Mutational analysis of a minibinder against a bacterial reactive intermediate/imine deaminase

The surface covered by the binder comprised the extended N-terminal segment of a bacterial reactive intermediate/imine deaminase, the short strand and loop that follow it, and the end of a nearby helix. The binder was an 84-residue protein of four helices. All structures were computed, and the effect of each sequence change was inferred from the predicted interface rather than measured.

Target sequence: MTKIKSPSKRRMVMPKKVLQPKAWIPRGPYSLGTQVGNLAFVAGQISQDNDGKLIGPGDVKAQTRVVIEKIQQILAEAGMTLEDVVSTTVYLQNLSDYKEMNEVYAALFKKDFPARATVRADLAGEGLLVEIAAIAARG

Starting binder sequence: SEEERNLREDKEALEEMIEAFERVIAEMERRGASEGALAVLKAYLRQAKEALASGDPERIWEVAYDIDQSKTKEEVERILEELQ

Folding the sequences together gives this model.
């Protein structure tokens, strides 16, 4: 068995870590995610590229996929996967999109789904149909 | 000094992590592993490389500690043993 060397022993207090994936940048005064101890908090993700351009206009399924894939990439910075998500909050521009959002959500989370709230809200950007925030926990 | 010894130990830990993670990523890609599993290893690998390049002792230790405490390191070590 090959054992990787451990770092020096130091303080036991872990400060807040900013979760910053290579592919995505925050477009305002917030972090895409933060981690403290075994908990990670993912900012509400929306279907925009780094320039603020809408991805998947008029297509809630495409937007939901982009949103959850961003959550996955942010959590990877904390050594976590979608399986570690314990809670989501889903904001929908239109409740008529509920079923289509759920189809993509179920396909990506697969099983042992997070606790969830789903609500209608006016989203902060033209053409946005879905926003999802997440909390994950290291098992 | 103690500070110099700690920095040396922490750099060596990151260097071993980088070597190990690169080998395991290559093996997992050969096995057709999922994007989710690979994403974690690749994120840690990038963080380790960036920490070393920074030269910042605190950043080097924090990244080494995060990886050392992770399930990911345990999985990497298990795969390395399978490869021997």
């Amino acid at each position: 068995m090959t054992k990787i060397k451990s770092p020096s022993k130091r303080r036991m207090v872990m400060p807040k870590k900013v979760l910053q994936p290579k592919a995505w940048i925050p477009r305002g005064p917030y972090s895409l995610g933060t981690q403290v101890g075994n908990l990670a908090f993912v900012a509400g993700q929306i279907s925009q590229d780094n320039d603020g351009k809408l991805i998947g206009p008029g297509d809630v399924k495409a937007q939901t996929r982009v949103v959850i894939e961003k959550i996955q990439q942010i959590l990877a910075e904390a050594g976590m996967t979608l399986e570690d998500v314990v809670s989501t909050t889903v904001y929908l521009q239109n409740l008529s999109d509920y079923k289509e959002m759920n189809e993509v959500y179920a396909a990506l989370f697969k099983k042992d789904f997070p606790a969830r709230a789903t609500v209608r809200a006016d989203l902060a950007g033209e053409g946005l149909l879905v926003e999802i925030a997440a909390i994950a926990a290291r098992g | 000094s103690e500070e110099e010894r700690n920095l040396r130990e922490d750099k060596e830990a990151l260097e071993e992590m980088i070597e190990a993670f690169e080998r395991v990523i290559a093996e997992m890609e050969r096995r057709g592993a999922s994007e989710g599993a690979l994403a974690v290893l690749k994120a840690y690998l990038r963080q380790a490389k960036e920490a070393l390049a920074s030269g910042d002792p605190e950043r080097i230790w924090e990244v080494a500690y995060d990886i050392d405490q992770s399930k990911t390191k345990e999985e990497v070590e298990r795969i390395l043993e399978e490869l021997q």

Each mutant was built on the best design so far, termed the current lead, and compared with it. Mutations always refer to the binder.

1. In the E9D+E58V+E81F mutant, the predicted hold on the target was essentially unchanged. Asp9 in helix 1 still lay against target Lys5 and added a salt bridge to it, while Phe81 in helix 4 reached target Thr2. Val58 in helix 3 gave up the salt bridge to target Arg11. Gains and losses may have cancelled, and the starting design remained the lead.

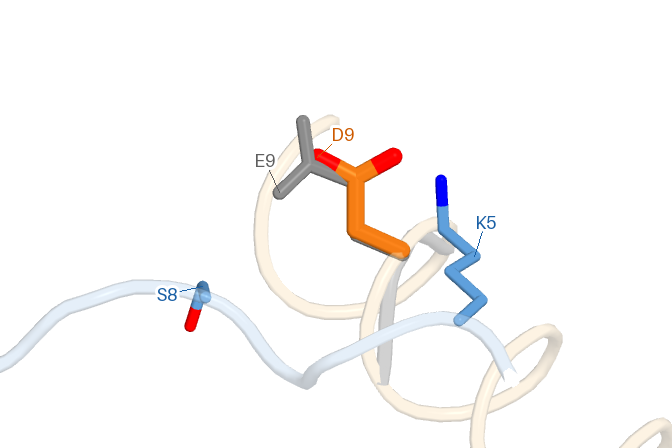
E9D beside target Lys5 and Ser8, with the old side chain gray, the new one orange and target residues blue, as in all close-ups. These views use one predicted model apiece and draw its polar contacts as dashes; the text goes by what most predictions agree on, which may be fewer bonds.

2. N6D+E16Q+S34T, when compared with the current lead, produced roughly equivalent predicted binding. In helix 1, Asp6 met target Ser8 as asparagine had, and Gln16 preserved the hydrogen bond to the backbone of target Lys5 while also touching Met1. Loop position 34 stayed clear of the target. These conservative mutations altered little and were not retained.

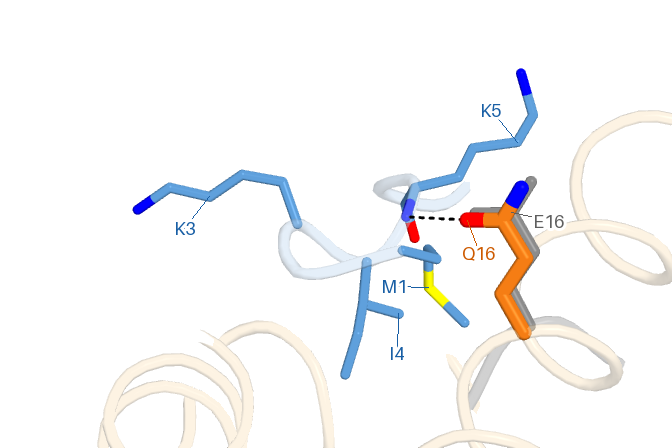
E16Q with target Met1, Lys3, Ile4 and Lys5.

3. After A39L+V40A, the binder showed a predicted gain in affinity and became the current lead. In helix 2, Ala39 had only grazed target Ala76, whereas the longer leucine rested against target Gln72 and Gln73. Ala40 kept valine's contacts with target Ala76 and Gly79, and binder Tyr44 gained packing and a backbone hydrogen bond at target Ala78. Shifting bulk from position 40 to 39 may have seated the helix better, although binder Lys73 lost its hydrogen bond to target Ile4.

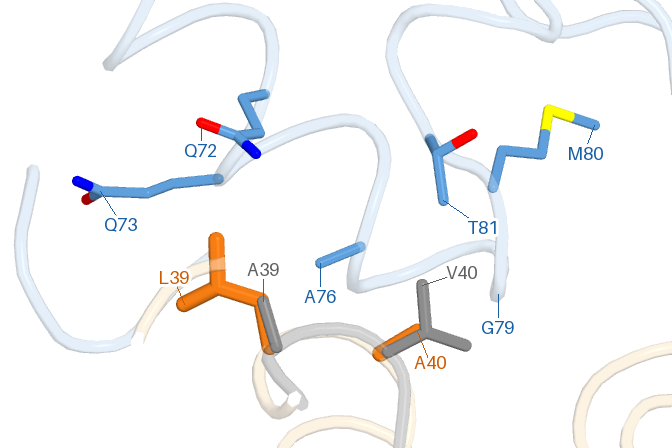
A39L and V40A with target Gln72, Gln73, Ala76, Gly79, Met80 and Thr81.

4. When introduced into this binder, A13F+L39F+E77Q impaired predicted binding. Phe13 in helix 1 extended alanine's contacts with target Lys5 and Pro7 to Ile4 and Ser6, but binder Glu9 and Glu12 stopped packing against Lys5, suggesting crowding. Phe39 met the same glutamines as leucine. In helix 4, Gln77 scarcely reached target Lys3 and Ile4 and lost glutamate's hydrogen bond to the Ile4 backbone. The mutant was discarded.

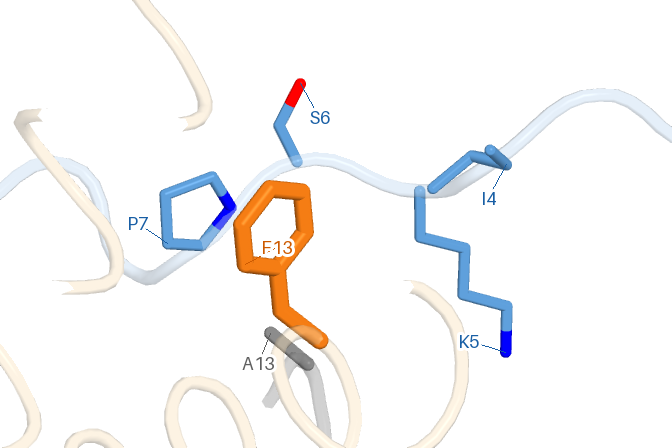
A13F with target Ile4, Lys5, Ser6 and Pro7.

5. In the E50D+E58I+W61D mutant, the predicted hold was far weaker, and no reliable complex could be modelled. In the lead, Glu50 and Glu58 formed salt bridges with target Lys22 and Arg10, respectively. Trp61 in helix 3 lay across target Arg10, Met12 and Met14 and hydrogen-bonded to the Ser8 backbone. Exchanging that broad ring for a small acid was the likeliest cause, since a hydrophobic residue at 58 had been tolerated in the first mutant.

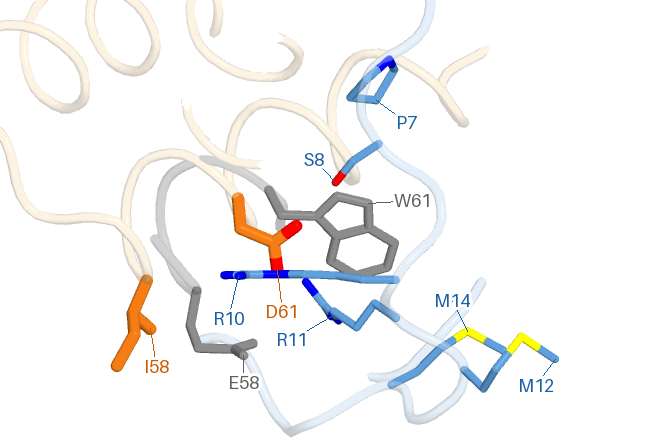
W61D and E58I with target Pro7, Ser8, Arg10, Arg11, Met12 and Met14.

6. K11L+E12H+A13V produced tighter predicted binding than the current lead and replaced it. Val13 added target Ser6 to the Lys5 and Pro7 contacts of alanine, so a compact branched side chain plausibly fitted this stretch more snugly. His12 relinquished the salt bridge to target Lys5, and position 11 made no stable contact either way. Several other contacts also lapsed, leaving the gain only partly explained.

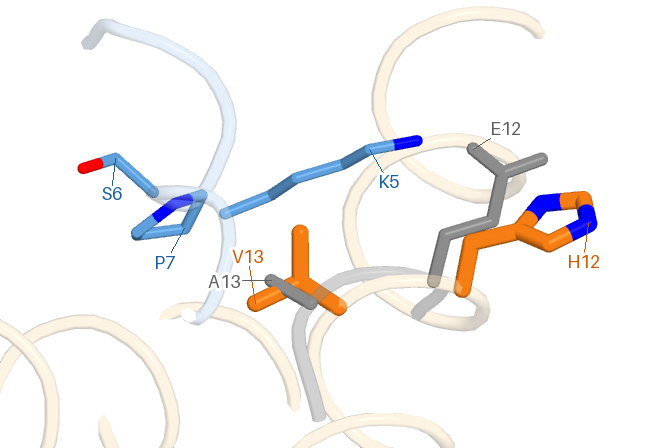
A13V and E12H with target Lys5, Ser6 and Pro7.

7. After V13L+E62K+E81D, the binder showed a predicted loss in affinity, and the lead stood. Leu13 touched the same target residues as valine, but binder Glu16 lost its contact with target Met1 and its hydrogen bond to the Lys5 backbone, perhaps because leucine took more room. Lys62 in helix 3 left target Met14 and only brushed Lys17. New hydrogen bonds from Asp81 to target Thr2 evidently did not compensate.

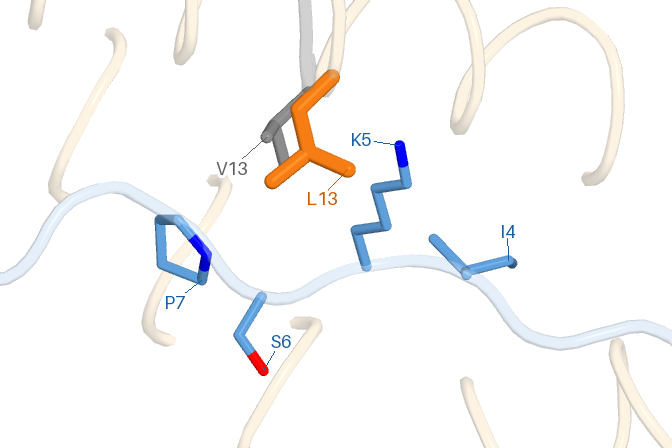
V13L with target Ile4, Lys5, Ser6 and Pro7.

8. Introducing R46E+E77N severely impaired predicted binding, and neither mutation was kept. Arg46 in helix 2 had paired with the target's Glu77, whereas Glu46 paired with target Lys22 instead. Binder Asn77 kept the hydrogen bond to the target Ile4 backbone but lost the Lys3 salt bridge and the packing on Thr2 and Ile4. One new ion pair apparently could not replace the two removed.

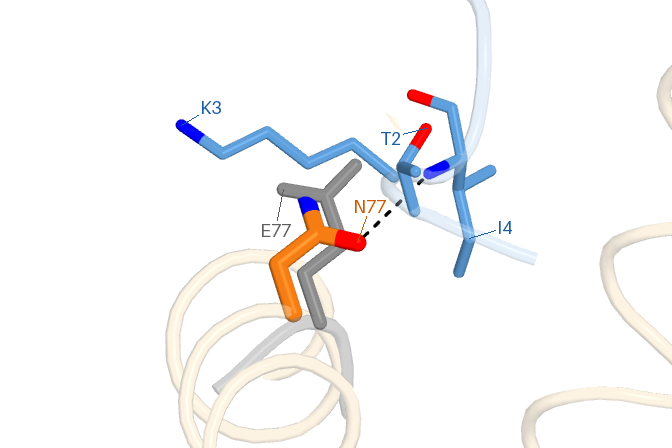
E77N with target Thr2, Lys3 and Ile4.

9. In the A43E+D66E mutant, the predicted hold was much weaker, with no dependable binding mode. Ala43 in helix 2 had sat against target Ala76 and Glu77, where a glutamate would probably meet both crowding and like charge. Asp66 in helix 3 had formed a salt bridge with target Lys17, which a longer acid might have distorted. The lead was retained.

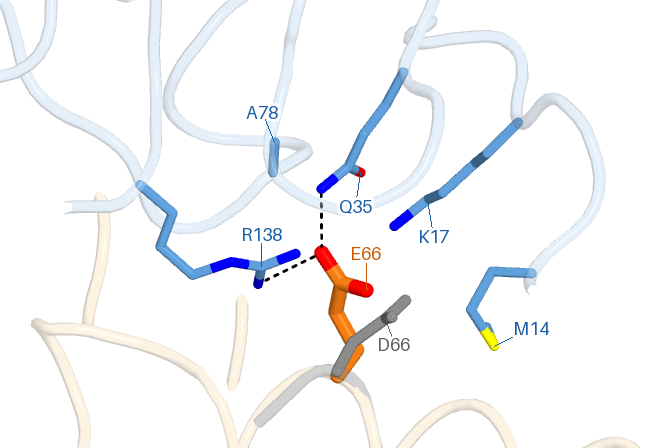
D66E with target Met14, Lys17, Gln35, Ala78 and Arg138.

10. Y65R+E77D produced far looser predicted binding than the current lead and gave no trustworthy pose. Tyr65 in helix 3 had covered target Met14, a nonpolar partner better suited to an aromatic ring than to a charged group. Binder Asp77 preserved the charge but may have been too short to reach both Lys3 and the Ile4 backbone of the target.

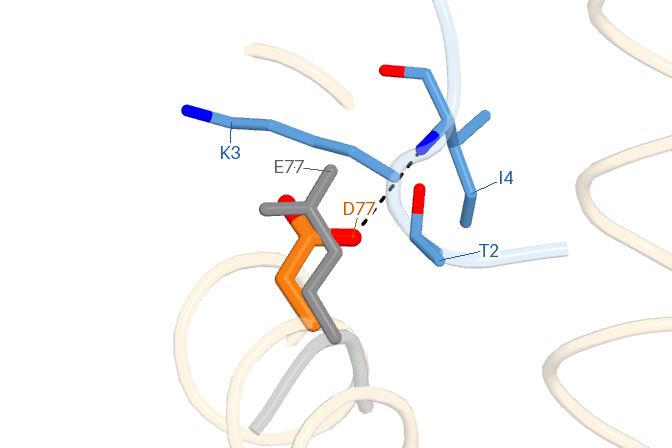
E77D with target Thr2, Lys3 and Ile4.

11. After Y44F+E62R+E74R, the binder showed a predicted gain in affinity and became the current lead. Phe44 in helix 2 still lay on target Ala78 and Gly79, so tyrosine's hydrogen bond to the Ala78 backbone appeared dispensable. Arg62 kept the target Met14 contact that lysine had lost and added a hydrogen bond to the Pro15 backbone. Arg74 made no stable contact, but nearby binder Lys71 and Lys73 gained hydrogen bonds to target Thr81 and the Ile4 backbone, respectively. The individual contributions could not be separated.

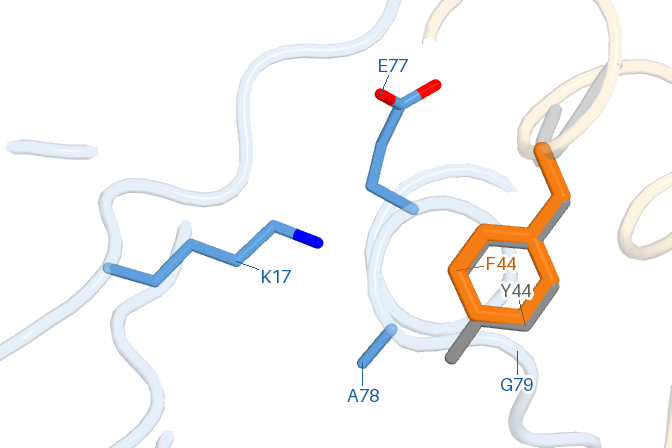
Y44F with target Lys17, Glu77, Ala78 and Gly79.

12. When introduced into this binder, F21M+A40L greatly impaired predicted binding and was set aside. Met21 in helix 1 lost a marginal contact with target Ile4. Leu40 reached beyond target Ala76 and Gly79 to Thr81, but binder Phe44 lost target Ala78 and binder Glu50 lost its salt bridge to Lys22. The larger side chain may have wedged helix 2 out of position.

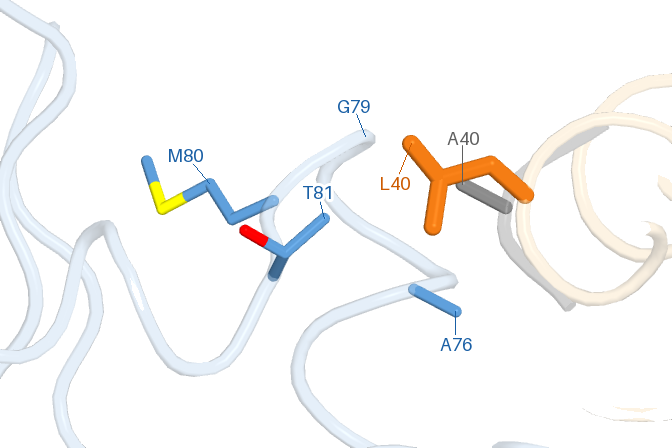
A40L with target Ala76, Gly79, Met80 and Thr81.

13. In the N6R+V76A+E77R mutant, the predicted hold was weaker than in the lead. Arg6 still touched target Ser8 but brought a positive charge close to target Arg10. Binder position 76 only skimmed target Ile4 with either residue. Arg77 retained the hydrogen bond to the Ile4 backbone but lost the packing and the Lys3 salt bridge. Both arginines seemed poorly matched to this basic segment of the target.

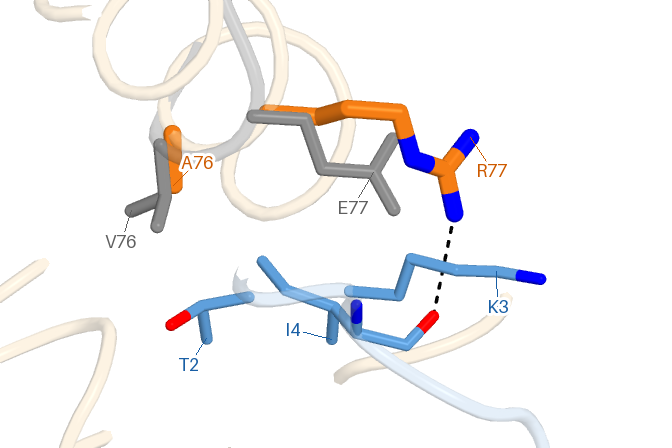
E77R and V76A with target Thr2, Lys3 and Ile4.

14. Q47T+Y65N produced much looser predicted binding than the current lead, and the complex could not be placed with confidence. Gln47 in helix 2 had hydrogen-bonded to target Lys17 and to both the side chain and backbone of target Glu77, a network that threonine was probably too short to span. Asn65 removed the aromatic cover from target Met14. Either change could have accounted for the result.

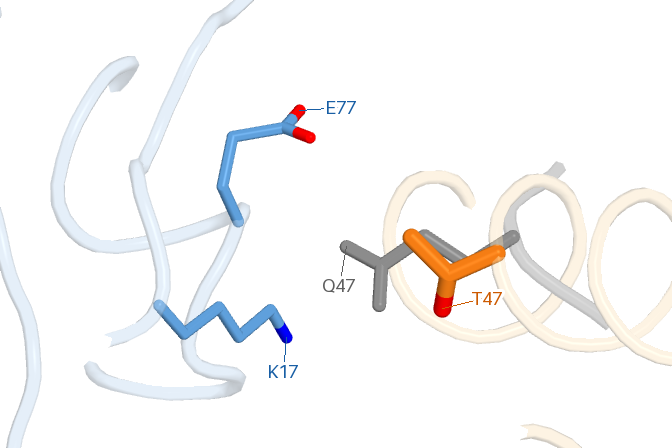
Q47T with target Lys17 and Glu77.

15. After E9D+D10Y+M17L, the binder showed a large predicted loss in affinity relative to the lead. Asp9 gained a salt bridge to target Lys5 and hydrogen bonds to Ser8, and Leu17 met target Ile4 as methionine had. Tyr10, however, traded aspartate's hydrogen bonds to target Ser8 and salt bridge to Arg10 for packing on those residues and Pro7. As E9D had been tolerated in the first mutant, losing the polar contacts of Asp10 was the more plausible cause.

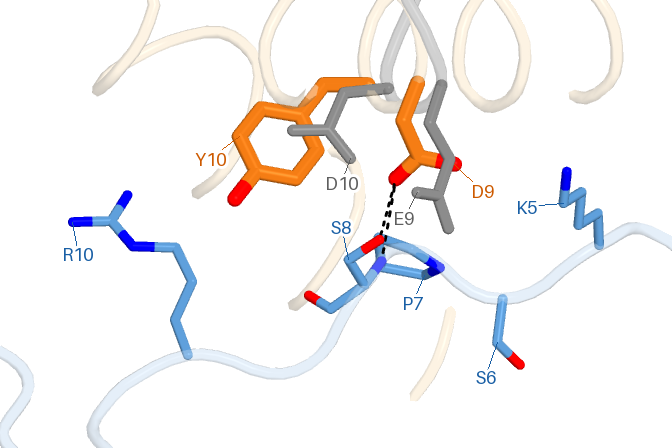
D10Y and E9D with target Lys5, Ser6, Pro7, Ser8 and Arg10.

16. Introducing Y65F+D68L+K73I impaired predicted binding, leaving the lead in place. Phe65 maintained the contact with target Met14. Leu68 in helix 3 lost aspartate's hydrogen bond to target Ser6 and its packing on Pro7, while Ile73 touched target Ile4 without lysine's hydrogen bond to its backbone. Nonpolar replacements thus probably left polar groups on the target without partners.

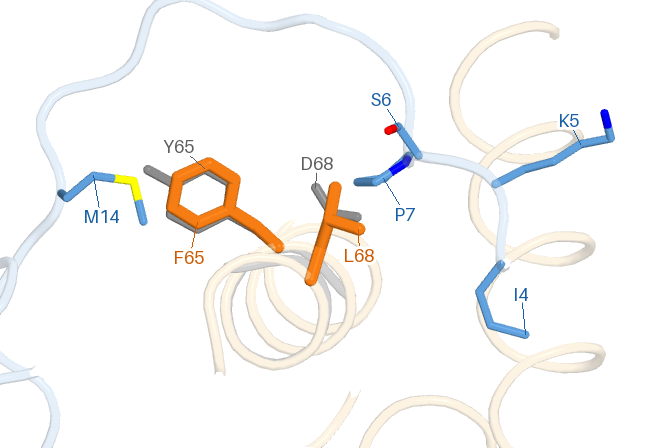
D68L and Y65F with target Ile4, Lys5, Ser6, Pro7 and Met14.

17. In the L39F+E77R mutant, the predicted hold was weaker, and the pair was not adopted. Phe39 again reached the same target residues as leucine, Gln72 and Gln73. Binder Arg77 made no stable contact, forfeiting glutamate's interactions with target Thr2, Lys3 and Ile4, and binder Glu16 lost contacts with target Ile4 and Lys5. The charge reversal was the likelier cause, although neither mutation was tested alone.

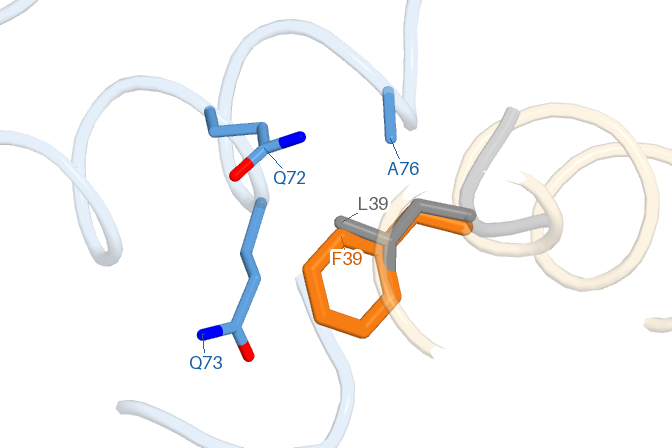
L39F with target Gln72, Gln73 and Ala76.

18. V13N+F44V+K71N produced far looser predicted binding than the current lead, with no credible pose. Asn13 put a polar amide where valine had packed on target Lys5, Ser6 and Pro7, and Val44 removed the ring from target Ala78 and Gly79. Asn71 in helix 4 lacked the length and charge with which lysine had engaged target Thr81 and Asp84. With three sites altered, none could be singled out.

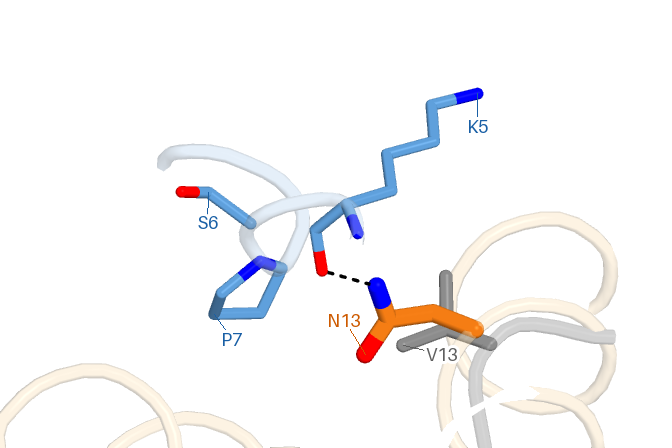
V13N with target Lys5, Ser6 and Pro7.

19. After D68E+L80P, the binder showed a large predicted loss in affinity and no well-defined complex. Asp68 had hydrogen-bonded to target Ser6 and lain against Pro7, an arrangement that a longer acid might not fit. Leu80 had packed on target Thr2, and proline there probably also disrupted helix 4. The lead was unchanged.

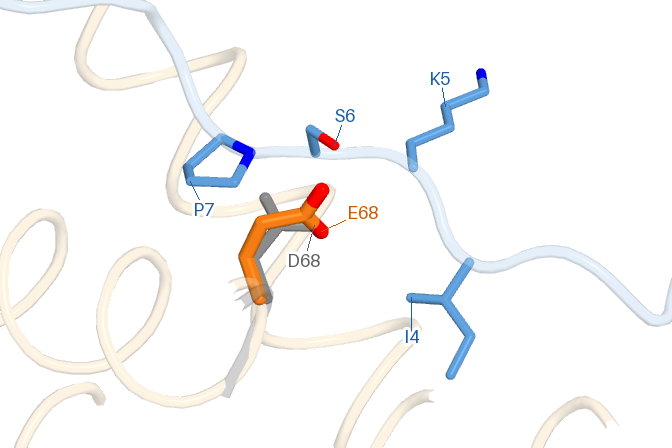
D68E, laid onto the earlier design's pose, with target Ile4, Lys5, Ser6 and Pro7.

The best design overall was mutant 11, which carried K11L+E12H+A13V+A39L+V40A+Y44F+E62R+E74R. Its interface was modelled with confidence, and it was predicted to bind far better than the starting design.

Final binder sequence: SEEERNLREDLHVLEEMIEAFERVIAEMERRGASEGALLALKAFLRQAKEALASGDPERIWRVAYDIDQSKTKREVERILEELQ

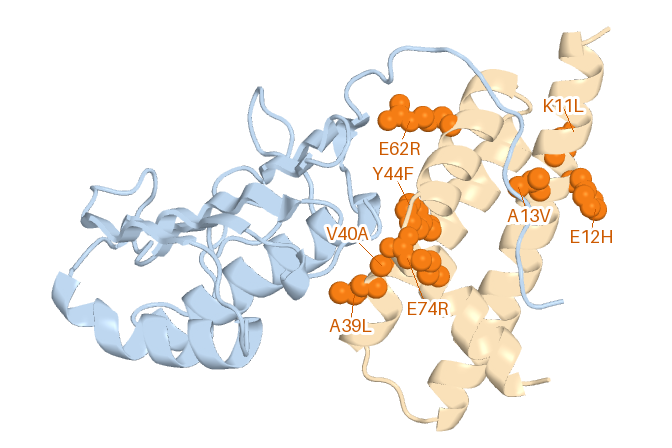
The final complex, with the target pale blue, the binder pale orange and side chains that differ from the start as orange spheres.

Because mutations were always combined, preferences at individual positions remained inferences. Along the target's basic N-terminal segment, the predictions favored acids of the original length: binder Asp10 for Ser8 and Arg10, Asp68 for Ser6, and Glu77 for Lys3 and the Ile4 backbone. Every mutant that replaced the binder's Glu77 fared worse. They also favored a compact valine at binder position 13, Lys73 bonded to the target Ile4 backbone, and Trp61, Arg62 and an aromatic residue at 65 around target Met14.

At the end of the target helix, the predictions favored leucine at binder position 39, alanines at 40 and 43, and an aromatic ring at 44. These were flanked by binder Arg46 and Gln47 facing target Glu77, Asp66 facing Lys17, and Lys71 facing Thr81 and Asp84. They disfavored bulk at positions 13 and 40, an acid at 43, arginine near target Lys3 or at binder position 6, nonpolar substitutes for the hydrogen-bonding residues at 10, 68 and 73, loss of the rings at 44, 61 and 65, and proline within helix 4.